# Fitting a minibinder to a phage head closure protein

The surface covered on this target, a phage head closure protein from Ileibacterium valens, combines several strands with a short helix and its neighboring loops. Leucine, methionine, alanine and tyrosine offer nonpolar footholds among charged side chains. A 75-residue minibinder lies across it, mainly using its second and third helices.

Target sequence: MEIALLNQRILIQLRTAFTDELGNHGSTWEDYYSCAATISNESGAPNQTAGIYENPAEIAFTIRYCKAALGIDPMLHRVVFNNQNYQILTVDHQSYKGDWIKISCKKEPA

Starting binder sequence: DDEFEELFRQMERAWKNGKPEEATKIAVKLLKLLAKNDDDDDDSEKDYKYFQRVRYVLRKYRKYIEYQEEKAKNQ

Here is the predicted structure of the unmutated complex.
């Protein structure tokens, strides 16, 4: 039985790449958007691809549709919730007529 | 607004002139400005195109940095 956590506050951060004065490359995380989300556990079947175990989404953050969500990109953003960082795997519109967006994530290693 | 479009032009100029770090800094500003404006009266297709272009600049620069880091490891 899945457990959904309603009205939880999440922080979406943007990864900004840079090159410093010494030529070293790096990135920083900046706050992008904070909002309420419904949090649900994902249960995925193992990937059938031979040789490599692909890790399916572990958790989903469903948020109200807003302009900020148009900017969310799996390559550029992450979700922070309960002092844990989550890598975004997909950003999906749940319904064409609905105002909800589902952000499917997996937990980042500590 | 004229200020947003001026910044967008500045991002494009920096990008085309081979100054991707400057373009990326402007792109971050533009992304945040687009995100703050949640007025439903705006043309969402126009905003979507701006988001697409800004995200494109950010993704390309990140891929460039990752490529440079990979080359440095192979030297």
């Amino acid at each position: 039985m899945e457990i959904a956590l309603l009205n939880q506050r999440i922080l979406i951060q943007l990864r900004t790449a840079f090159t410093d004065e010494l030529g070293n490359h790096g990135s920083t995380w900046e706050d992008y958007y904070s909002c309420a989300a419904t949090i649900s556990n994902e249960s995925g079947a193992p990937n059938q691809t031979a040789g490599i175990y692909e890790n399916p989404a572990e958790i989903a953050f469903t948020i109200r549709y807003c302009k900020a969500a148009l900017g969310i990109d799996p390559m550029l953003h992450r979700v922070v919730f309960n002092n844990q960082n989550y890598q975004i795997l997909t950003v999906d519109h749940q319904s064409y007529k609905g105002d909800w967006i589902k952000i499917s994530c997996k937990k980042e290693p500590a | 607004d004229d200020e947003f479009e001026e910044l967008f032009r500045q991002m494009e100029r920096a990008w085309k002139n081979g100054k991707p770090e400057e373009a990326t800094k402007i792109a971050v500003k533009l992304l945040k400005l687009l995100a703050k404006n949640d007025d439903d009266d705006d043309d969402s297709e126009k905003d979507y195109k701006y988001f697409q272009r800004v995200r494109y600049v950010l993704r390309k620069y990140r891929k460039y940095i990752e490529y440079q880091e990979e080359k440095a490891k192979n030297q």

All structures here are computed rather than measured, so every effect on binding is a prediction. Each design makes two substitutions in the binder and is compared with the parent sequence, meaning the best one so far.

## Design 1: L31P and R55Q

With L31P and R55Q, the design underperforms the parent sequence in silico by a wide margin. Originally, binder L31 rests against target L14 and Y32, while binder R55 touches target G71 and L76 and forms a salt bridge with D73. The variant cannot be placed reliably, so its contacts are unknown. Proline plausibly disrupts helix 2, but the two effects cannot be separated.

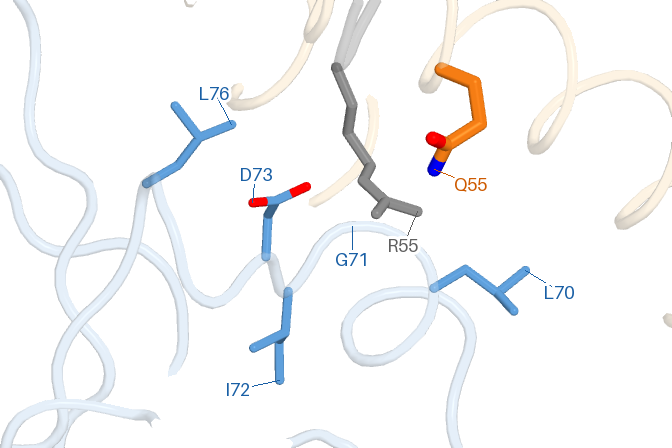
R55Q, with the variant laid onto the earlier pose, showing the old side chain in gray, the new in orange and target L70, G71, I72, D73 and L76 in blue. Throughout, dashed lines are the polar contacts of just the one model drawn; the text counts only contacts that most of the models share.

## Design 2: K32Y and D42K

K32Y and D42K give a better predicted binder, and both are carried forward. On helix 2, binder K32 forms a salt bridge with target E30. The tyrosine replacing it hydrogen-bonds to target E30 and the D31 backbone and lies against target L14 and Y32. A ring bearing a hydroxyl seems well suited to this mixed patch. In the binder's loop, D42K gives up a salt bridge with target K67.

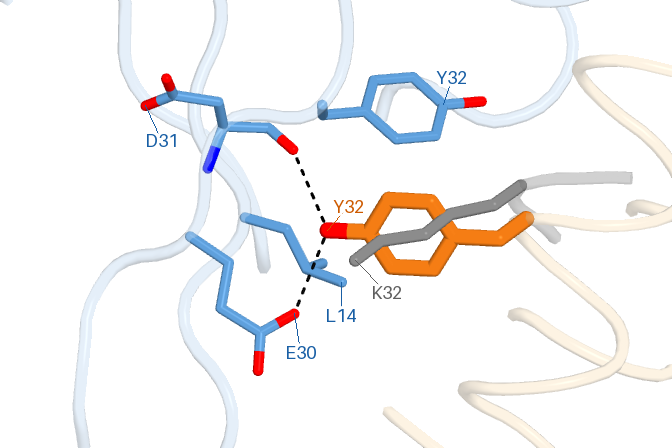
K32Y beside target L14, E30, D31 and Y32.

## Design 3: D47N and Y61G

D47N with Y61G leaves predicted binding about the same, and neither is kept. Binder N47 still touches target K67 but lacks aspartate's salt bridge. Glycine loses the tyrosine's contact with target A17 and its hydrogen bond to T19. A new salt bridge between binder E66 and target R15 may offset these helix 3 losses.

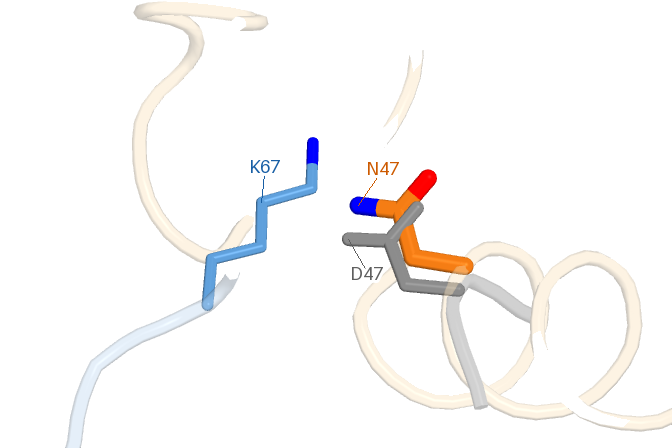
D47N beside target K67.

## Design 4: D39E and K63H

The design carrying D39E and K63H roughly matches the parent sequence in silico and is set aside. Binder loop residue 39 goes from grazing target K67 to having no stable partner. On helix 3, histidine leans on target M75 as lysine does, suggesting that this contact needs no full positive charge.

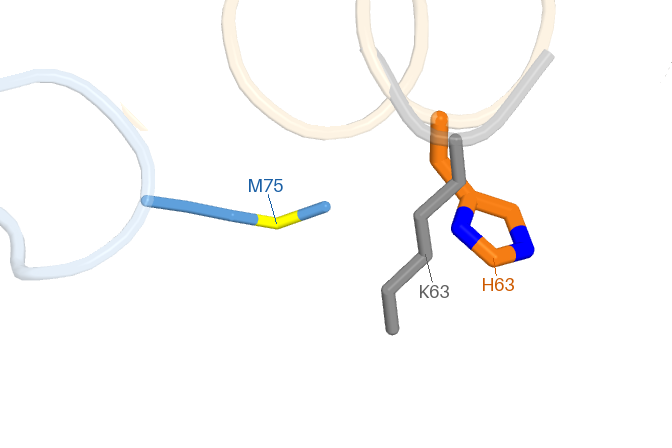
K63H beside target M75.

## Design 5: K42D and E69D

Predicted binding is essentially unchanged by K42D and E69D, so the parent sequence stands. Binder D69 hydrogen-bonds to target H25, which glutamate only brushes. Neither side chain at binder position 42 holds a target contact. Since restoring aspartate has no apparent cost, K32Y probably accounts for the gain in design 2.

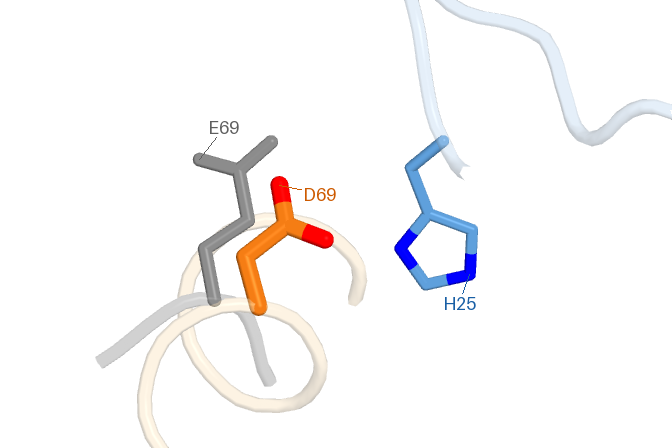
E69D beside target H25.

## Design 6: F51Y and K63Q

F51Y plus K63Q makes a poorer predicted binder. Binder Y51, on helix 3, retains phenylalanine's contacts with target K67, L70 and G71 and adds a hydrogen bond to the K67 backbone. Binder Q63 still meets target M75. The contacts do not explain the decline, although partly burying a hydroxyl can cost more than its hydrogen bond repays.

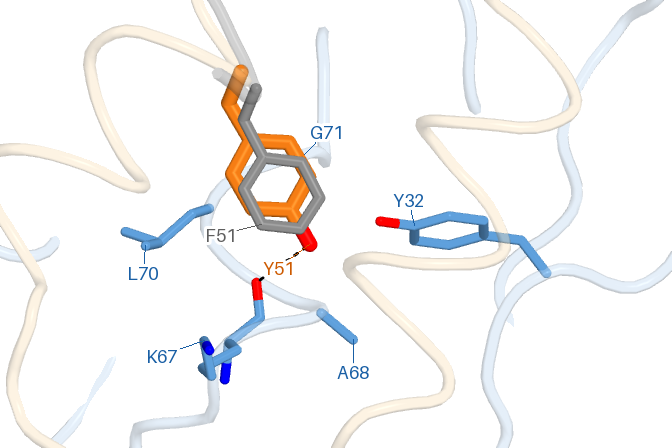
F51Y among target Y32, K67, A68, L70 and G71.

## Design 7: T24L and R62E

Combining T24L and R62E yields a design that underperforms in silico. Binder L24, on helix 2, makes fuller contact with target A17. On helix 3, R62E replaces a like-charge pairing with a salt bridge to target R15 and reaches L76, but loses packing and a backbone hydrogen bond with M75. Binder V28 and R55 also lose touch with target T16 and G71, respectively. These losses may outweigh the improved charge match.

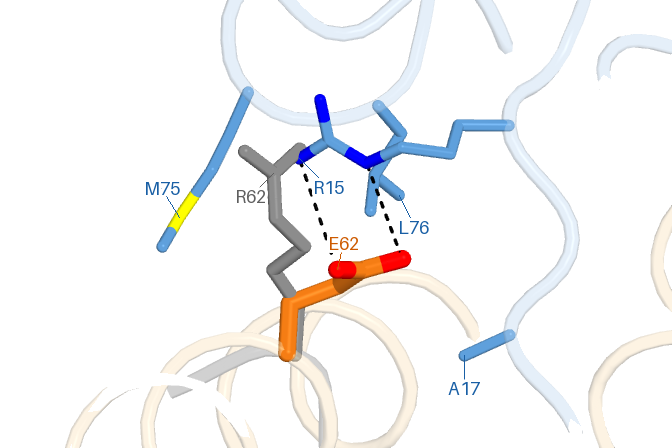
R62E near target R15, A17, M75 and L76.

## Design 8: L31Q and K63N

L31Q and K63N produce a far poorer predicted binder. Binder Q31 still lies against target L14 and Y32, but its amide is probably ill suited to a nonpolar patch that shields it from water. Binder N63 loses target M75, and binder Y32 loses target L14. Either substitution could contribute.

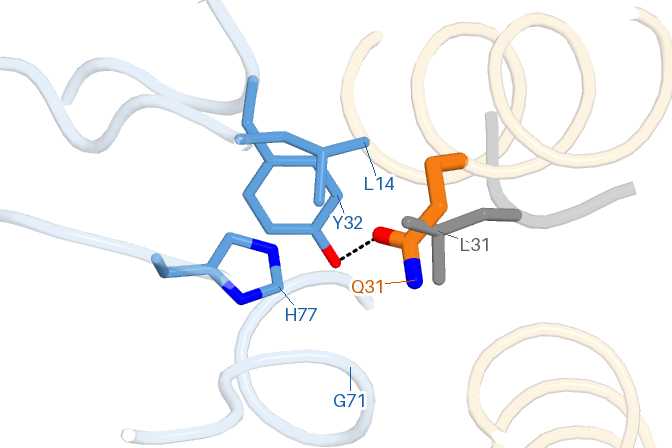
L31Q near target L14, Y32, G71 and H77.

## Design 9: R62Q and Q68M

With R62Q and Q68M, the design outperforms the parent sequence in silico and replaces it. Binder Q62 gives up arginine's contacts with target M75 but stays against target R15, now without like-charge repulsion. Binder M68 settles onto target H25, which glutamine hardly reaches. Binder E66 also gains a salt bridge with target R15, and binder I65 meets target G26. Charge relief and extra packing may both help.

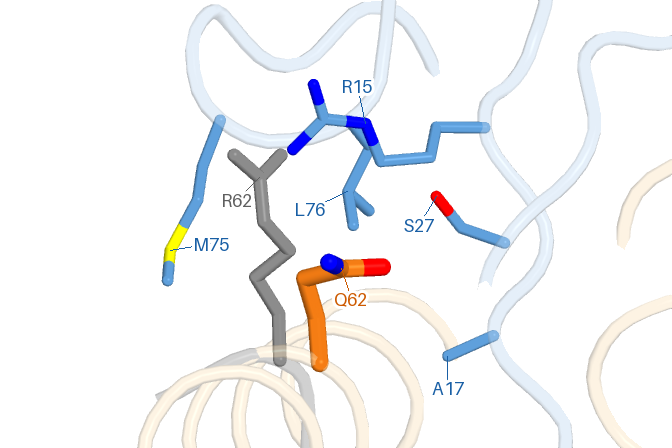
R62Q near target R15, A17, S27, M75 and L76.

## Design 10: D47R and K63S

The D47R and K63S design is a poorer predicted binder. Arginine still touches target K67, but puts a positive charge where aspartate supplies a salt bridge. The short serine scarcely reaches target M75. Repulsion and reduced packing are both plausible causes.

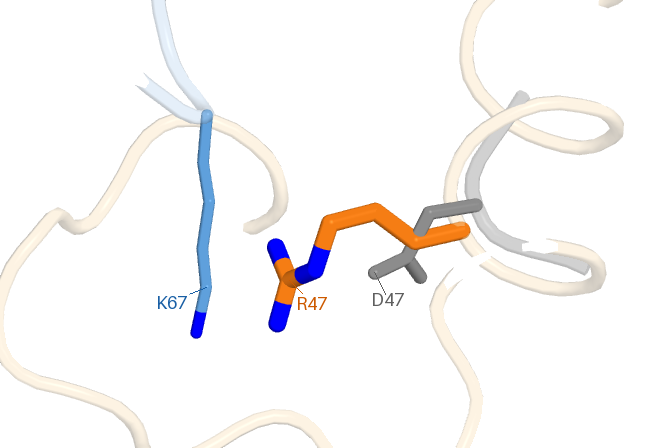
D47R beside target K67.

## Design 11: L34F and D39E

After L34F and D39E, the binder underperforms in silico. On helix 2, leucine skims target K67, and phenylalanine merely skims K67 and A68. Binder E39 has no lasting contact, and binder D47 loses its packing against target K67. Because D39E appears harmless in design 4, the bulkier ring is the likelier cause.

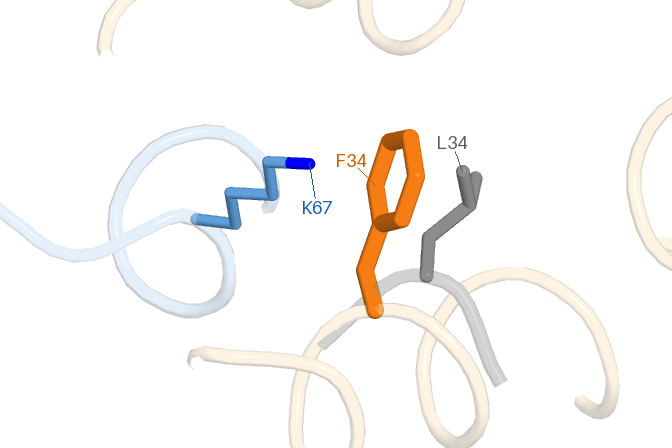
L34F beside target K67.

## Design 12: V28H and R59H

V28H together with R59H gives a much poorer predicted binder. Binder residue 28, on helix 2, trades contact with target T16 for packing and a hydrogen bond with E30. Binder R59 spans target D73, M75 and L76 and forms a salt bridge with D73, whereas histidine retains only M75. Losing arginine's reach and charge could explain the drop, though V28H may share responsibility.

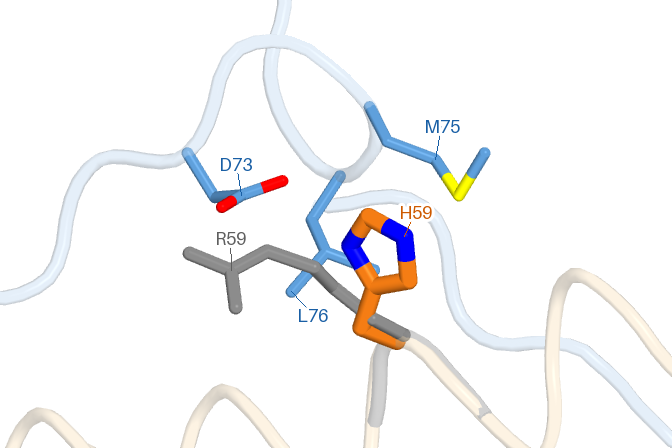
R59H near target D73, M75 and L76.

## Design 13: F51W and R55W

Carrying F51W and R55W, the design underperforms heavily in silico. Binder W51 keeps target G71 but loses K67 and L70. Binder W55 remains against target G71 and D73, moves a backbone hydrogen bond from L70 to G71, and forfeits the D73 salt bridge. Two large rings one helical turn apart may be too bulky here.

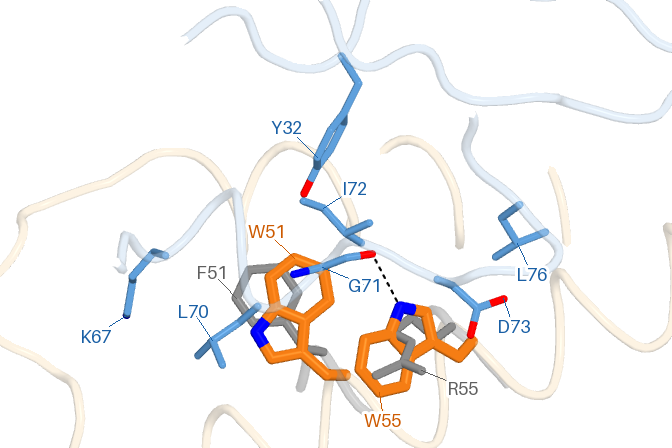
R55W and F51W near target K67, L70, G71, D73 and L76.

## Design 14: D38V and D47V

D38V and D47V make a far poorer predicted binder. In the parent sequence, binder loop residue D38 grazes target K67, and binder D47 forms a salt bridge with it. The variant has no trustworthy placement from which to read contacts. Since D47N is tolerated in design 3, losing that bridge alone seems insufficient. Removing two polar, acidic groups near the lysine, or disturbing the local fold, may matter more.

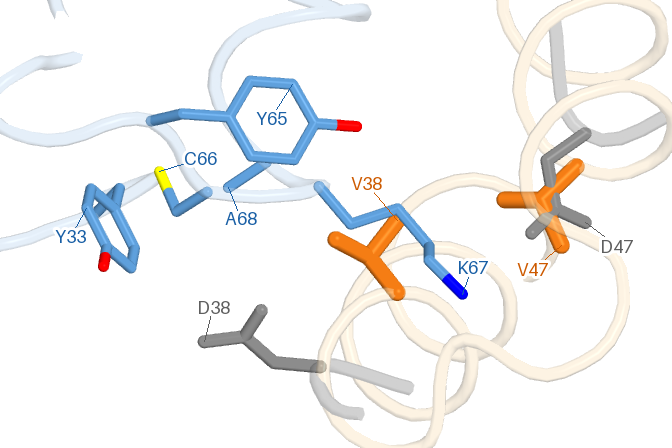
D47V and D38V, with the variant laid onto the earlier pose, near target Y33, Y65, C66, K67 and A68.

## Design 15: R55L and I65V

The design with R55L and I65V outperforms the parent sequence in silico, and both substitutions are kept. Binder L55 stays against target G71 and D73, without arginine's D73 salt bridge or hydrogen bond to the L70 backbone. Binder V65 preserves isoleucine's contacts with target A17, H25 and G26, while binder Q62 gains target M75. Compact side chains may seat helix 3 better, but the contacts offer little explanation, and neither substitution is tested alone.

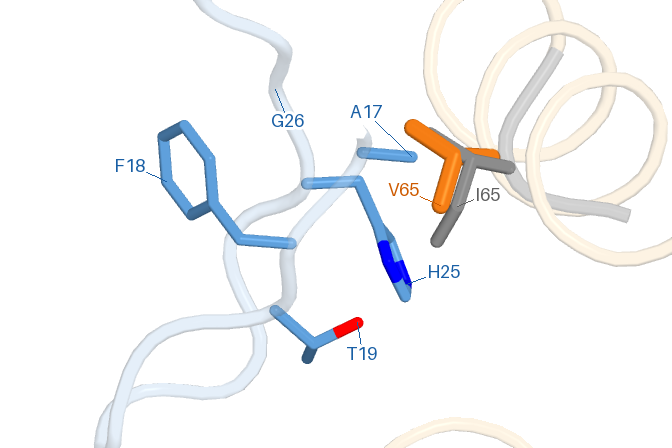
I65V near target A17, F18, T19, H25 and G26.

## Design 16: K63L and A72E

K63L and A72E yield a comparable predicted binder and are not retained. Leucine takes over lysine's contact with target M75. Binder residue 72, previously unengaged, now hydrogen-bonds to target H25, while binder Y64 loses contact with that histidine, possibly an even exchange.

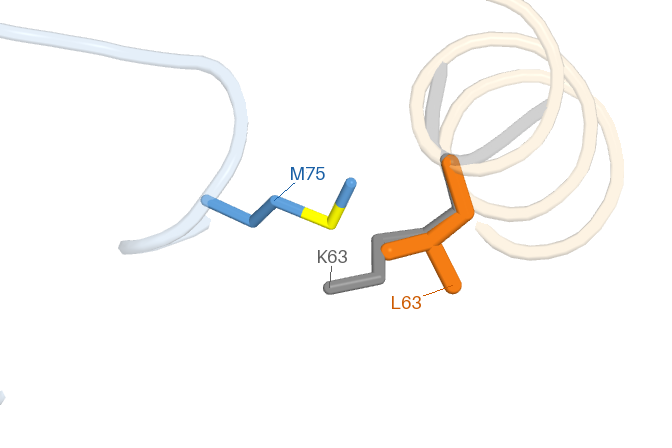
K63L beside target M75.

## Design 17: K42E and K71L

With K42E and K71L, the design performs about level in silico, leaving the parent sequence in place. Binder K42 by now touches target Y65, a seemingly dispensable contact that glutamate drops. Binder position 71, late in helix 3, has no regular target partner with either side chain.

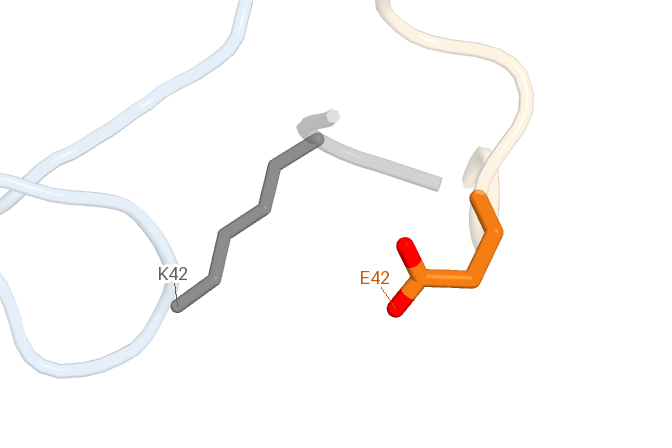
K42E, with the old binder laid onto the new pose and no target residue close enough to draw.

## What this target wants from a binder

Design 15 is the best overall and a far better predicted binder than the start, with a confidently modeled interface. It carries K32Y, D42K, R55L, R62Q, I65V and Q68M.

Final binder sequence: DDEFEELFRQMERAWKNGKPEEATKIAVKLLYLLAKNDDDDKDSEKDYKYFQRVLYVLRKYQKYVEYMEEKAKNQ

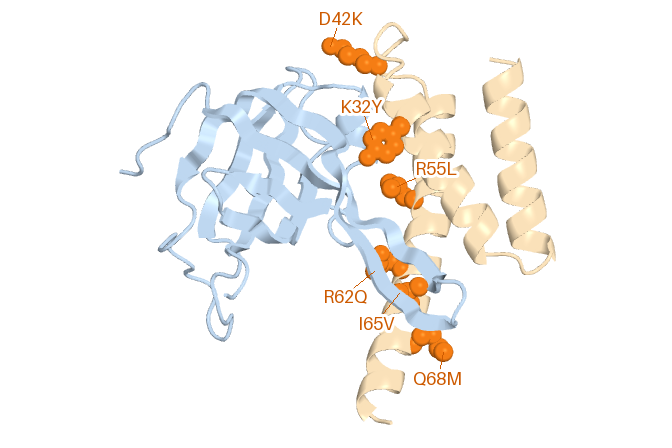
The final complex, with the target in pale blue, the binder in pale orange and side chains differing from the start as orange spheres.

On binder helix 2, the predictions favor nonpolar L31 and aromatic Y32 over target L14 and Y32, with the binder's tyrosine also hydrogen-bonding to target E30 and D31. On helix 3, they favor moderately sized nonpolar side chains, F51, L55 and L58, along target L70, G71 and L76, and V65 and M68 around target H25. Binder D47, R59 and E66 complement the charges of target K67, D73 and R15, respectively, while neutral glutamine suits binder position 62. Binder position 42 tolerates either charge, and 63 accepts lysine, histidine or leucine against target M75.

The predictions disfavor proline or glutamine at binder position 31, phenylalanine at 34, arginine or valine at 47, larger rings at 51, glutamate at 62, and paired histidines at 28 and 59. Because substitutions come in pairs, these preferences remain inferences. An added hydrogen bond or salt bridge does not by itself ensure better predicted binding.